# Mutating an antibody Fv against CysO

The target was the archaeal sulfur carrier protein CysO, whose residues carry no prefix: MVIVRLATPLRKFSGGKPEIKTEGSTVREVIDNIEAKSPGFADKILDDSDIKQFINIFHNNEDIRFQKGIDTEIKPDDVLSILPAVSGG

The starting Fv, numbered sequentially along its heavy (H:) and light (L:) chains, was: VH: QVQLQQPGAELVKPGASVKLSCKASGYILTDAYMHWVKQRPGRGLEWIGRIIVEISVAAYNEKFKSKATLQVDKPSSTAYMQLSSLTSEDSAVYYCARVEMDLDGSSEYWGQGTTLTVSS VL: QAVVTQESALTTSPGETVTLTCRSSTGIDIANAYVNWVQEKPDHLFTGLIGGTTNRNPGVPARFSGSLIGDKAALTITGGQTEDEAIYFCALAYNRRRVFGGGTKLTVL

Structure prediction before any mutation:
């Protein structure tokens, strides 16, 4: 199980909780699994099947853009953080 | 309402370090970006960097990455910026700015700034 | 490094409409970036006005609006007030960074 932390504007997809657990061996699979349980999630995160320019995703506190992006491999008990980045950072 | 409290002034000697504080009130500090900005007369605003409060991950303007270190203390809702090896070029007003994590637009709230004077 | 350019100074009168602009000098497509506008009043009082290029921050008067005009971001003050005399900075979100313009001093006479 992967721990997924969501920023406040995304927490309607986690039942209002700051964290949820889900399955997936890549960032893409985790997003797909959250979408399956909470429709509309992918529309907030993805643009044409890739991460929106103004969404930050961190895998164990490292930006996935410096890893394999949406295809970054994930192990059990890893942590993803999904955050808007509209105003820089 | 979000309020960011910064000390009004700091006076330090060249070569020293200083740790500037930015205390948030009226809001949980987590789930935000905390930005730091330098202002000198006639030189506008310079972005120093930001820290993602919840995960304590900082990013820096390359100009400042050997000068500034950003930290956050979540229990006290306080962000910190340490400036090292101070020179007269570091004399400025330093602001913290809390930027909300929105999907399509971001509200931001500024502290009143700390005037740092580096003088012998 | 990217340079963000604003008018150094503009003058307007109460009731008039004024538009402040913000553009990148190199390498940044303003249409693929987000621009924030902040207001500085005396004694280092900074107020966020516009985020995400177009969205007014809560509590900001409706006379302030943000837009894209050609290769520039714009802050328009429709029916300016004497209290709008201030310095206005744009901040461009670019490559996981924030880049400030030089600021526009708006005088309201």
């Amino acid at each position: 199980m992967v721990i997924v932390r969501l920023a406040t504007p995304l927490r309607k997809f986690s039942g209002g909780k700051p964290e949820i657990k889900t399955e997936g061996s890549t960032v893409r699979e985790v997003i797909d699994n959250i979408e399956a349980k909470s429709p509309g999630f992918a529309d907030k995160i993805l643009d044409d099947s890739d991460i929106k320019q103004f969404i930050n995703i961190f895998h164990n506190n490292e930006d996935i853009r410096f890893q394999k992006g949406i295809d970054t491999e994930i192990k059990p008990d890893d942590v993803l953080s999904i955050l808007p980045a509209v105003s820089g950072g | 309402q979000v309020q960011l409290q910064q000390p009004g002034a700091e006076l330090v000697k060249p070569g020293a370090s200083v740790k500037l504080s930015c205390k948030a009130s009226g809001y949980i500090l987590t789930d935000a970006y905390m930005h730091w900005v330098k202002q000198r007369p006639g030189r506008g605003l310079e972005w120093i960097g930001r820290i993602i409060v919840e995960i304590s991950v900082a990013a820096y303007n390359e100009k400042f990455k050997s000068k500034a270190t950003l930290q956050v203390d979540k229990p006290s809702s306080t962000a910190y910026m340490q400036l090292s090896s101070l020179t007269s070029e570091d004399s400025a007003v330093y602001y913290c700015a809390r930027v909300e994590m929105d999907l399509d637009g971001s509200s931001e709230y500024w502290g009143q700034g700390t005037t740092l004077t580096v003088s012998s | 490094q990217a340079v963000v350019t604003q008018e150094s100074a503009l003058t307007t009168s109460p009731g008039e409409t004024v538009t402040l602009t913000c553009r990148s000098s190199t390498g940044i497509d303003i249409a693929n970036a987000y621009v924030n506008w902040v207001q500085e009043k005396p004694d280092h009082l900074f107020t966020g006005l516009i985020g995400g290029t177009t969205n007014r921050n809560p509590g900001v008067p409706a006379r302030f609006s943000g837009s894209l005009i050609g290769d520039k971001a714009a802050l328009t003050i429709t029916g300016g007030q004497t209290e709008d005399e201030a310095i206005y900075f744009c901040a461009l979100a670019y490559n996981r960074r924030r880049v400030f313009g030089g600021g526009t001093k708006l005088t309201v006479l």

Every structure and binding effect described here was computed, and none was measured.

1. L:R96->Q changed a CDR-L3 arginine that hydrogen-bonded to N56 and the Q53 backbone and lay against G89 and the like-charged R65. Per the model, the mutation probably lowered affinity sharply. Glutamine bonded instead to D63 and, through its backbone, to G89, while H:R50 and L:R98 lost their bonds to the target's C-terminal tail. Arginine's reach and hydrogen bonding apparently outweighed any repulsion from R65.

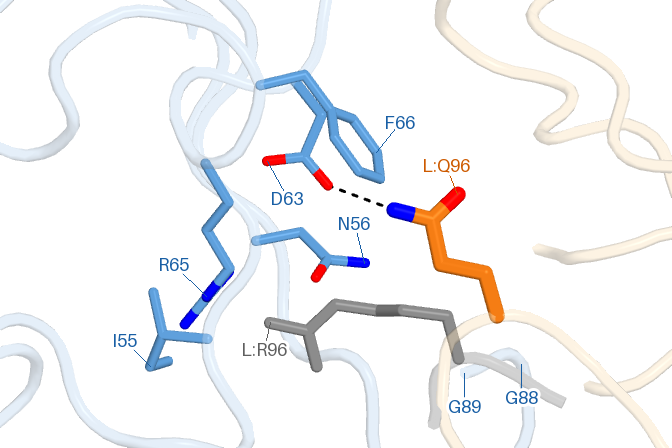
L:R96->Q is shown near N56, D63, R65 and G89, with the old side chain gray, the new one orange and target residues blue. Each close-up shows one of several predicted models, with close polar atoms joined by dashes; only those that persist from model to model count as bonds in the text.

2. H:I55->Q replaced a CDR-H2 isoleucine that rested on F58, in a target strand. The predicted effect on binding was strongly unfavorable. The variant could not be placed reliably on the target, so its contacts were unknown. A polar amide was plausibly a poor substitute for hydrocarbon against an aromatic ring.

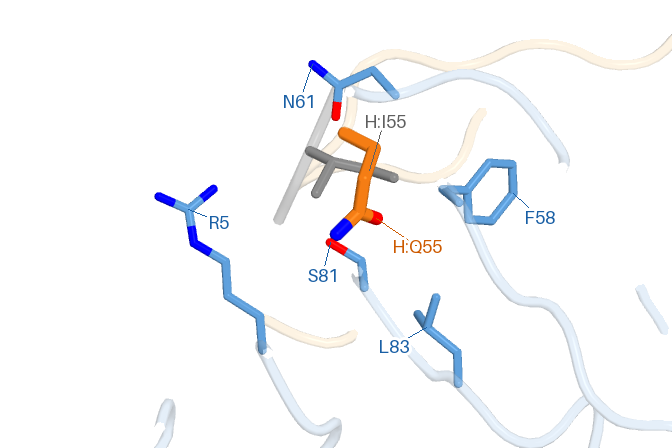
H:I55->Q is shown with F58, S81 and L83.

3. H:I52->V trimmed a methyl group from a CDR-H2 residue touching F58 and L83. With this mutation, the model suggested, the binder may well have bound more avidly, and the variant became the incumbent. Valine kept both contacts; H:Y33 gained one with A85, and L:R96 lost its bond to Q53. The smaller branched side chain may have let this hydrophobic patch settle more comfortably.

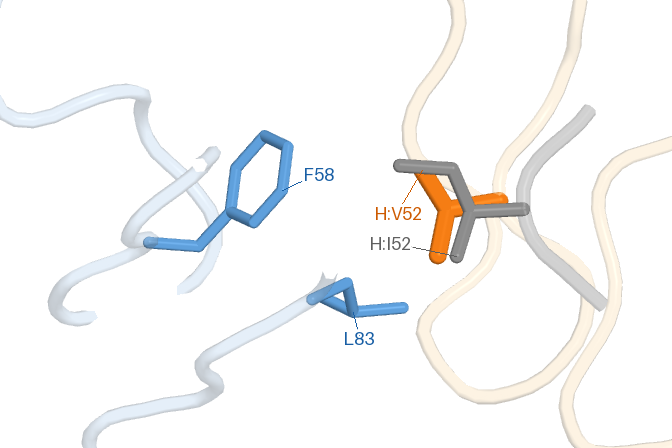
H:I52->V is shown beside F58 and L83.

4. H:R50->K altered a CDR-H2 arginine that met the terminal G89 and hydrogen-bonded to its backbone. Following the change, the target was predicted to be bound far worse than by the incumbent. Lysine preserved both interactions, but H:W47 lost touch with G89, H:V52 with L83 and H:L103 with K44, despite gains at H:Y33 and elsewhere on H:L103. Positive charge alone seemed insufficient; arginine's broad, flat guanidinium group may have helped seat the tail.

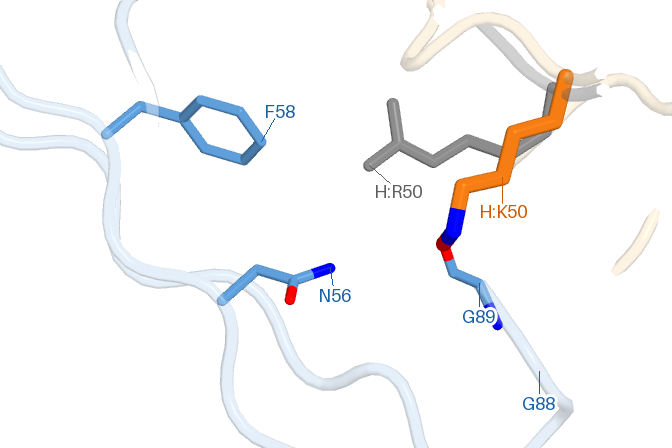
H:R50->K is shown near F58, G88 and G89.

5. H:D31->Q exchanged a CDR-H1 aspartate that contacted A7 and T8 and hydrogen-bonded to both the side chain and backbone of T8. The resulting binder was expected to bind more weakly. Glutamine retained only the backbone bond, and a new salt bridge between L:R96 and D63 did not compensate. A short carboxylate probably suited the start of this target helix better than a longer, neutral amide.

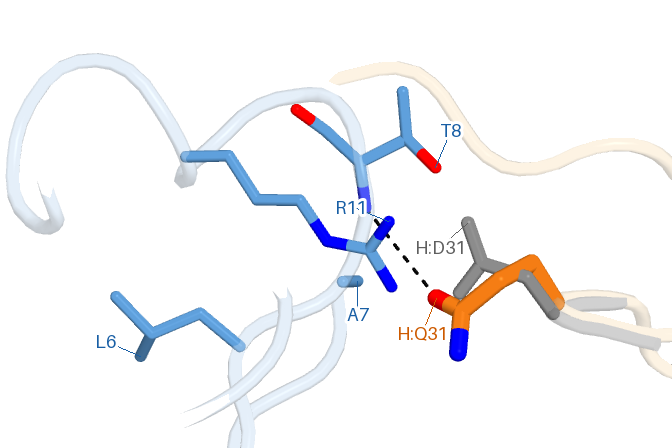
H:D31->Q is shown with A7, T8 and R11.

6. H:L103->I moved the branch point of a CDR-H3 leucine nestled against P9, L10 and K44. What this produced in the model was much weaker binding. Isoleucine merely grazed P9, and although H:M101 picked up that residue, contacts with L83 and G89 disappeared elsewhere. Branching next to the backbone likely kept it from reaching the surface that leucine had covered.

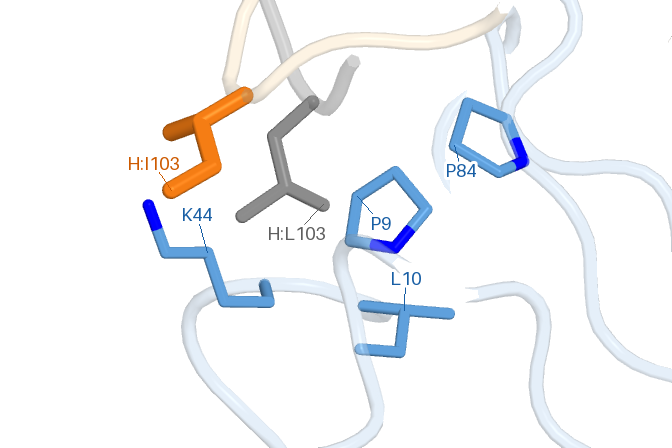
H:L103->I is shown among P9, L10, K44 and P84.

7. H:D102->E lengthened a CDR-H3 aspartate that only skimmed P9, P84 and V86. Per the model, this probably left affinity about the same, and the incumbent stayed. Glutamate skimmed the same residues, while H:L103 gained contact with P84. With the charge conserved and so little contact at stake, the extra length seemed to matter little.

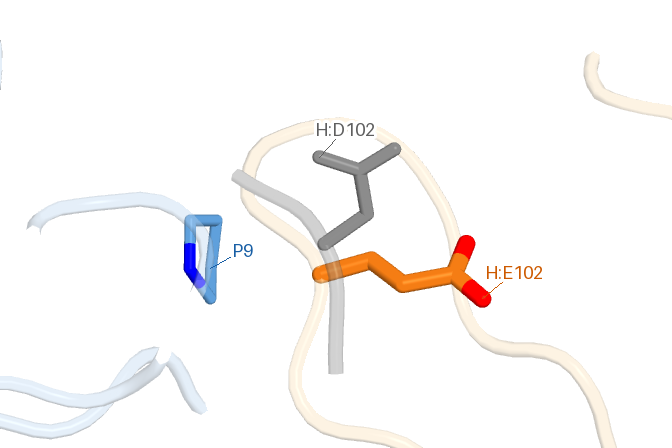
H:D102->E is shown near P9.

8. L:Y94->F removed the hydroxyl from a CDR-L3 tyrosine in slight contact with Q53. The computed effect was roughly neutral for binding, and the mutation was not kept. Phenylalanine brushed Q53 just as lightly, suggesting that the hydroxyl had contributed little.

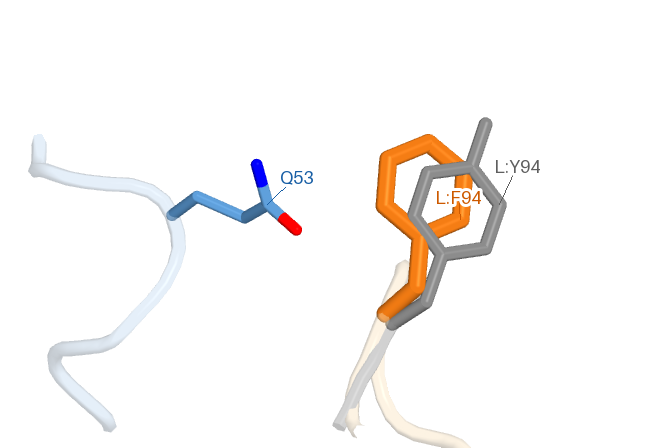
L:Y94->F is shown next to Q53.

9. H:H35->T shrank a CDR-H1 histidine that lightly touched S87 and G88. With threonine there, the predictions indicated that the binder may well have bound far less avidly. The new residue made no consistent target contact, H:W47 lost G89, and L:R98 lost its bond to the S87 backbone. Histidine perhaps supported the pocket around the tail, a role that its sparse direct contacts understated.

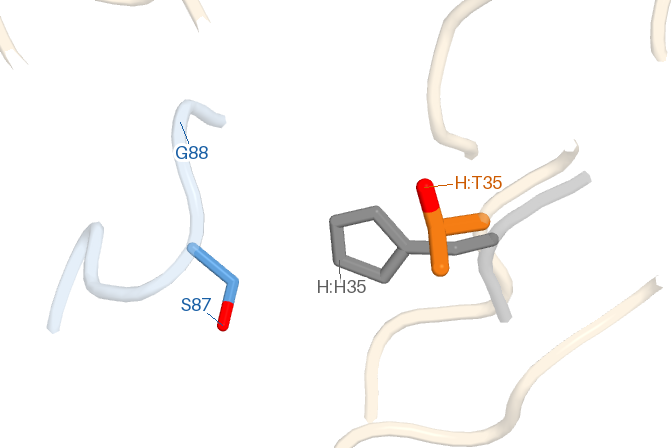
H:H35->T is shown with S87 and G88.

10. H:R50->S substituted a small, neutral side chain for the arginine that held G89. The target was then predicted to be bound much worse than by the incumbent. Serine scarcely reached G89. Some contacts formed elsewhere, but H:W47 and H:V52 lost the same partners as in the lysine variant, and H:D31 lost its T8 backbone bond. Together, the two substitutions suggested a need for arginine's particular size and shape.

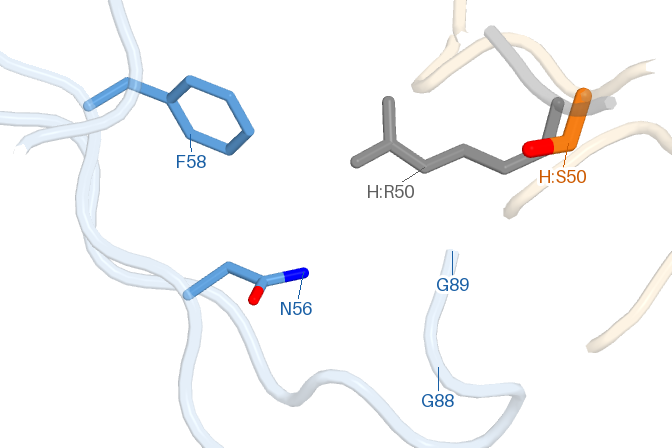
H:R50->S is shown near N56, G88 and G89.

11. H:Y33->R replaced a CDR-H1 tyrosine that lay against P84 and A85 and hydrogen-bonded to N56 and the P84 backbone. Following this mutation, the binder was computed to bind far more weakly. No trustworthy arrangement of the complex emerged, so any explanation was tentative. A flexible, charged chain probably could not reproduce a rigid ring with a precisely positioned hydroxyl.

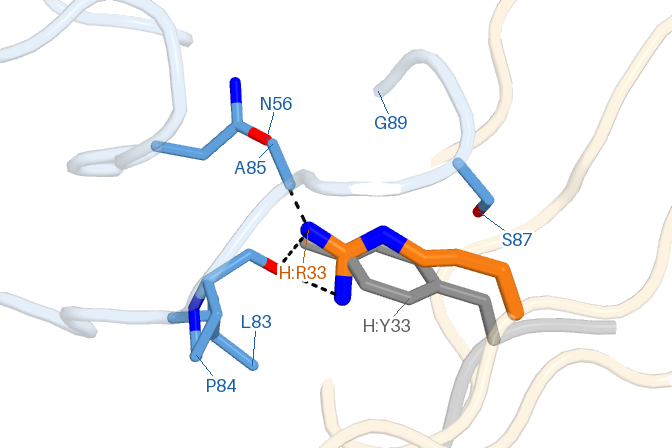
H:Y33->R is shown with N56, P84 and A85.

12. H:V99->N put an amide in place of a CDR-H3 valine that abutted S87. The modelled result was weaker binding. Asparagine kept that contact and added a hydrogen bond to S87, yet H:W47 lost G89, H:V52 lost L83, and H:L103 traded L10 for P84. The new bond may not have repaid the cost of removing water from a polar group and disturbing nearby packing.

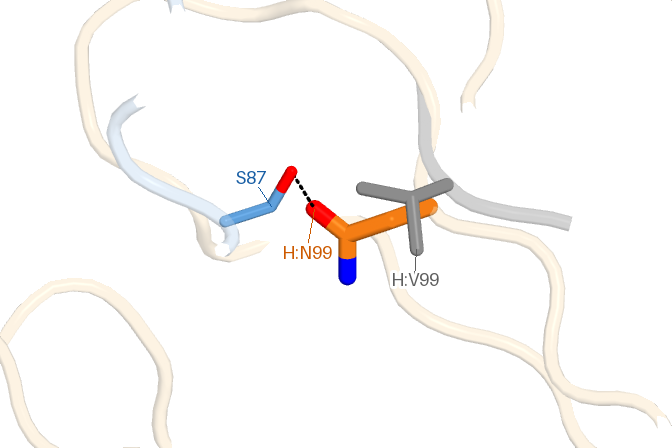
H:V99->N is shown beside S87.

13. L:G52->E added a side chain to a CDR-L2 glycine that had only glancing contact with V86. Per the model, this probably boosted affinity, and the variant, still carrying H:I52->V, became the incumbent. Glutamate leaned against V86 and hydrogen-bonded to the side chain and backbone of S87. H:H35 also gained a bond to the S87 backbone, H:Y33 shifted its packing from P84 and A85 to V86 and G89, and H:W47 lost G89. The glutamate likely filled vacant space and gave the tail well-placed hydrogen-bond acceptors.

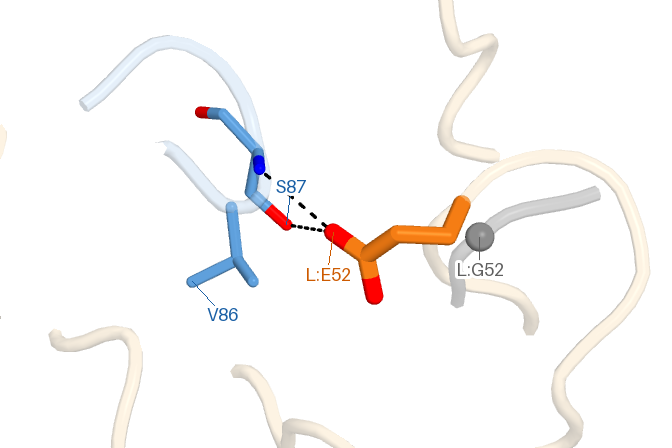
L:G52->E is shown with V86 and S87.

14. H:D31->R reversed the charge of the aspartate that touched A7, bonded to T8 and, in this incumbent, formed a salt bridge with R11. The predicted effect was strongly unfavorable for binding. The model found no dependable placement for the variant. Arginine would presumably have repelled R11 and, like glutamine, lacked the compact carboxylate that fitted T8.

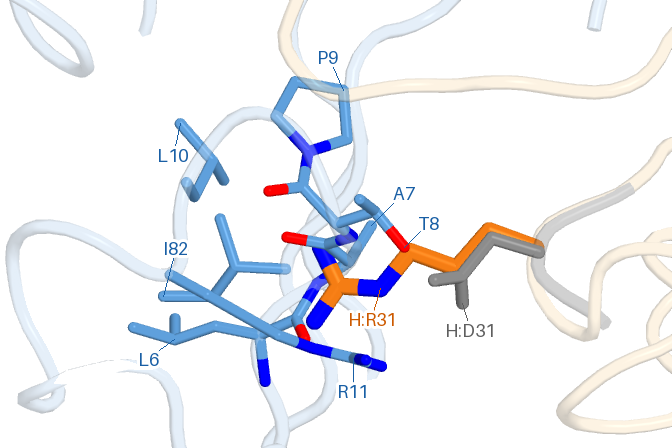
H:D31->R is shown near A7, T8 and R11, with the variant laid onto the earlier design's pose.

15. L:A93->S added a hydroxyl to a CDR-L3 alanine that sat against S87. With this mutation, the modelled binder may well have bound less avidly. Serine kept the contact but gained no hydrogen bond to the target, while H:Y33 and H:R50 slipped from G89 toward G88. The hydroxyl may have nudged the tail out of its preferred position.

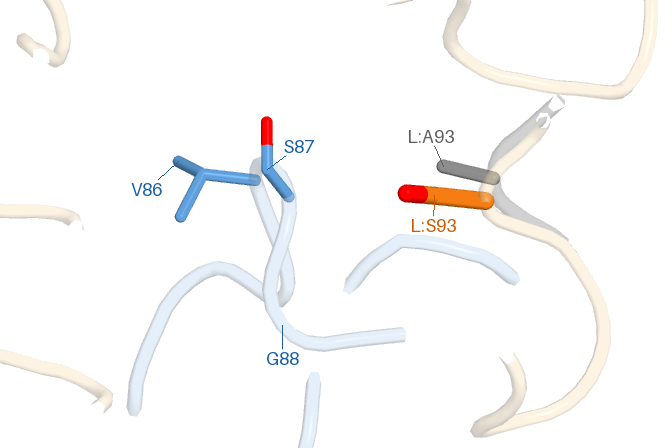
L:A93->S is shown with V86, S87 and G88.

The best design overall carried H:I52->V/L:G52->E. It was predicted to bind better than the starting Fv, with a confidently modelled interface, and its sequence was: VH: QVQLQQPGAELVKPGASVKLSCKASGYILTDAYMHWVKQRPGRGLEWIGRIVVEISVAAYNEKFKSKATLQVDKPSSTAYMQLSSLTSEDSAVYYCARVEMDLDGSSEYWGQGTTLTVSS VL: QAVVTQESALTTSPGETVTLTCRSSTGIDIANAYVNWVQEKPDHLFTGLIGETTNRNPGVPARFSGSLIGDKAALTITGGQTEDEAIYFCALAYNRRRVFGGGTKLTVL

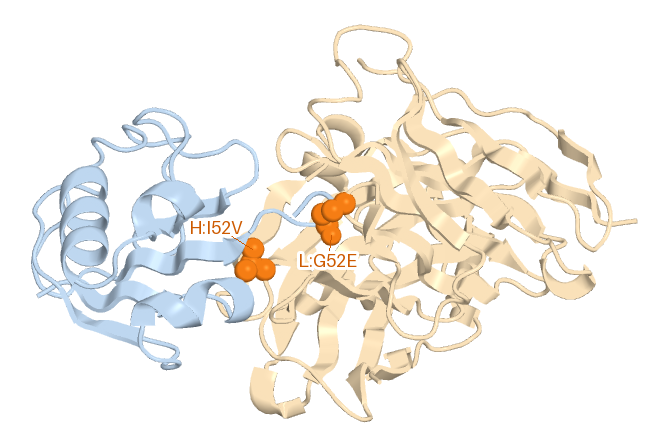
The final complex is shown with the target pale blue, the binder pale orange and the side chains that differ from the start as orange spheres.

The predictions favored, above all, a close-fitting pocket for the target's tail, V86 through G89. S87 took hydrogen bonds from L:E52, L:N36, L:R98 and H:H35, with small nonpolar residues preferred beside it at H:99 and L:93. Arginine at H:50 held G89, while tyrosine at H:33 and arginine at L:96 engaged N56. The F58 patch favored aliphatic side chains, valine at H:52 and isoleucine at H:55, and the helix around T8 and R11 favored aspartate at H:31 and leucine at H:103.

The changes to avoid, by these predictions, were polar replacements at H:55, H:99 and L:93, a positive charge at H:31 or H:33, loss of the aspartate at H:31 or either arginine at H:50 and L:96, and a smaller residue at H:35. Even lysine at H:50 and isoleucine at H:103 were costly in the model, whereas the peripheral H:102 and L:94 tolerated conservative swaps.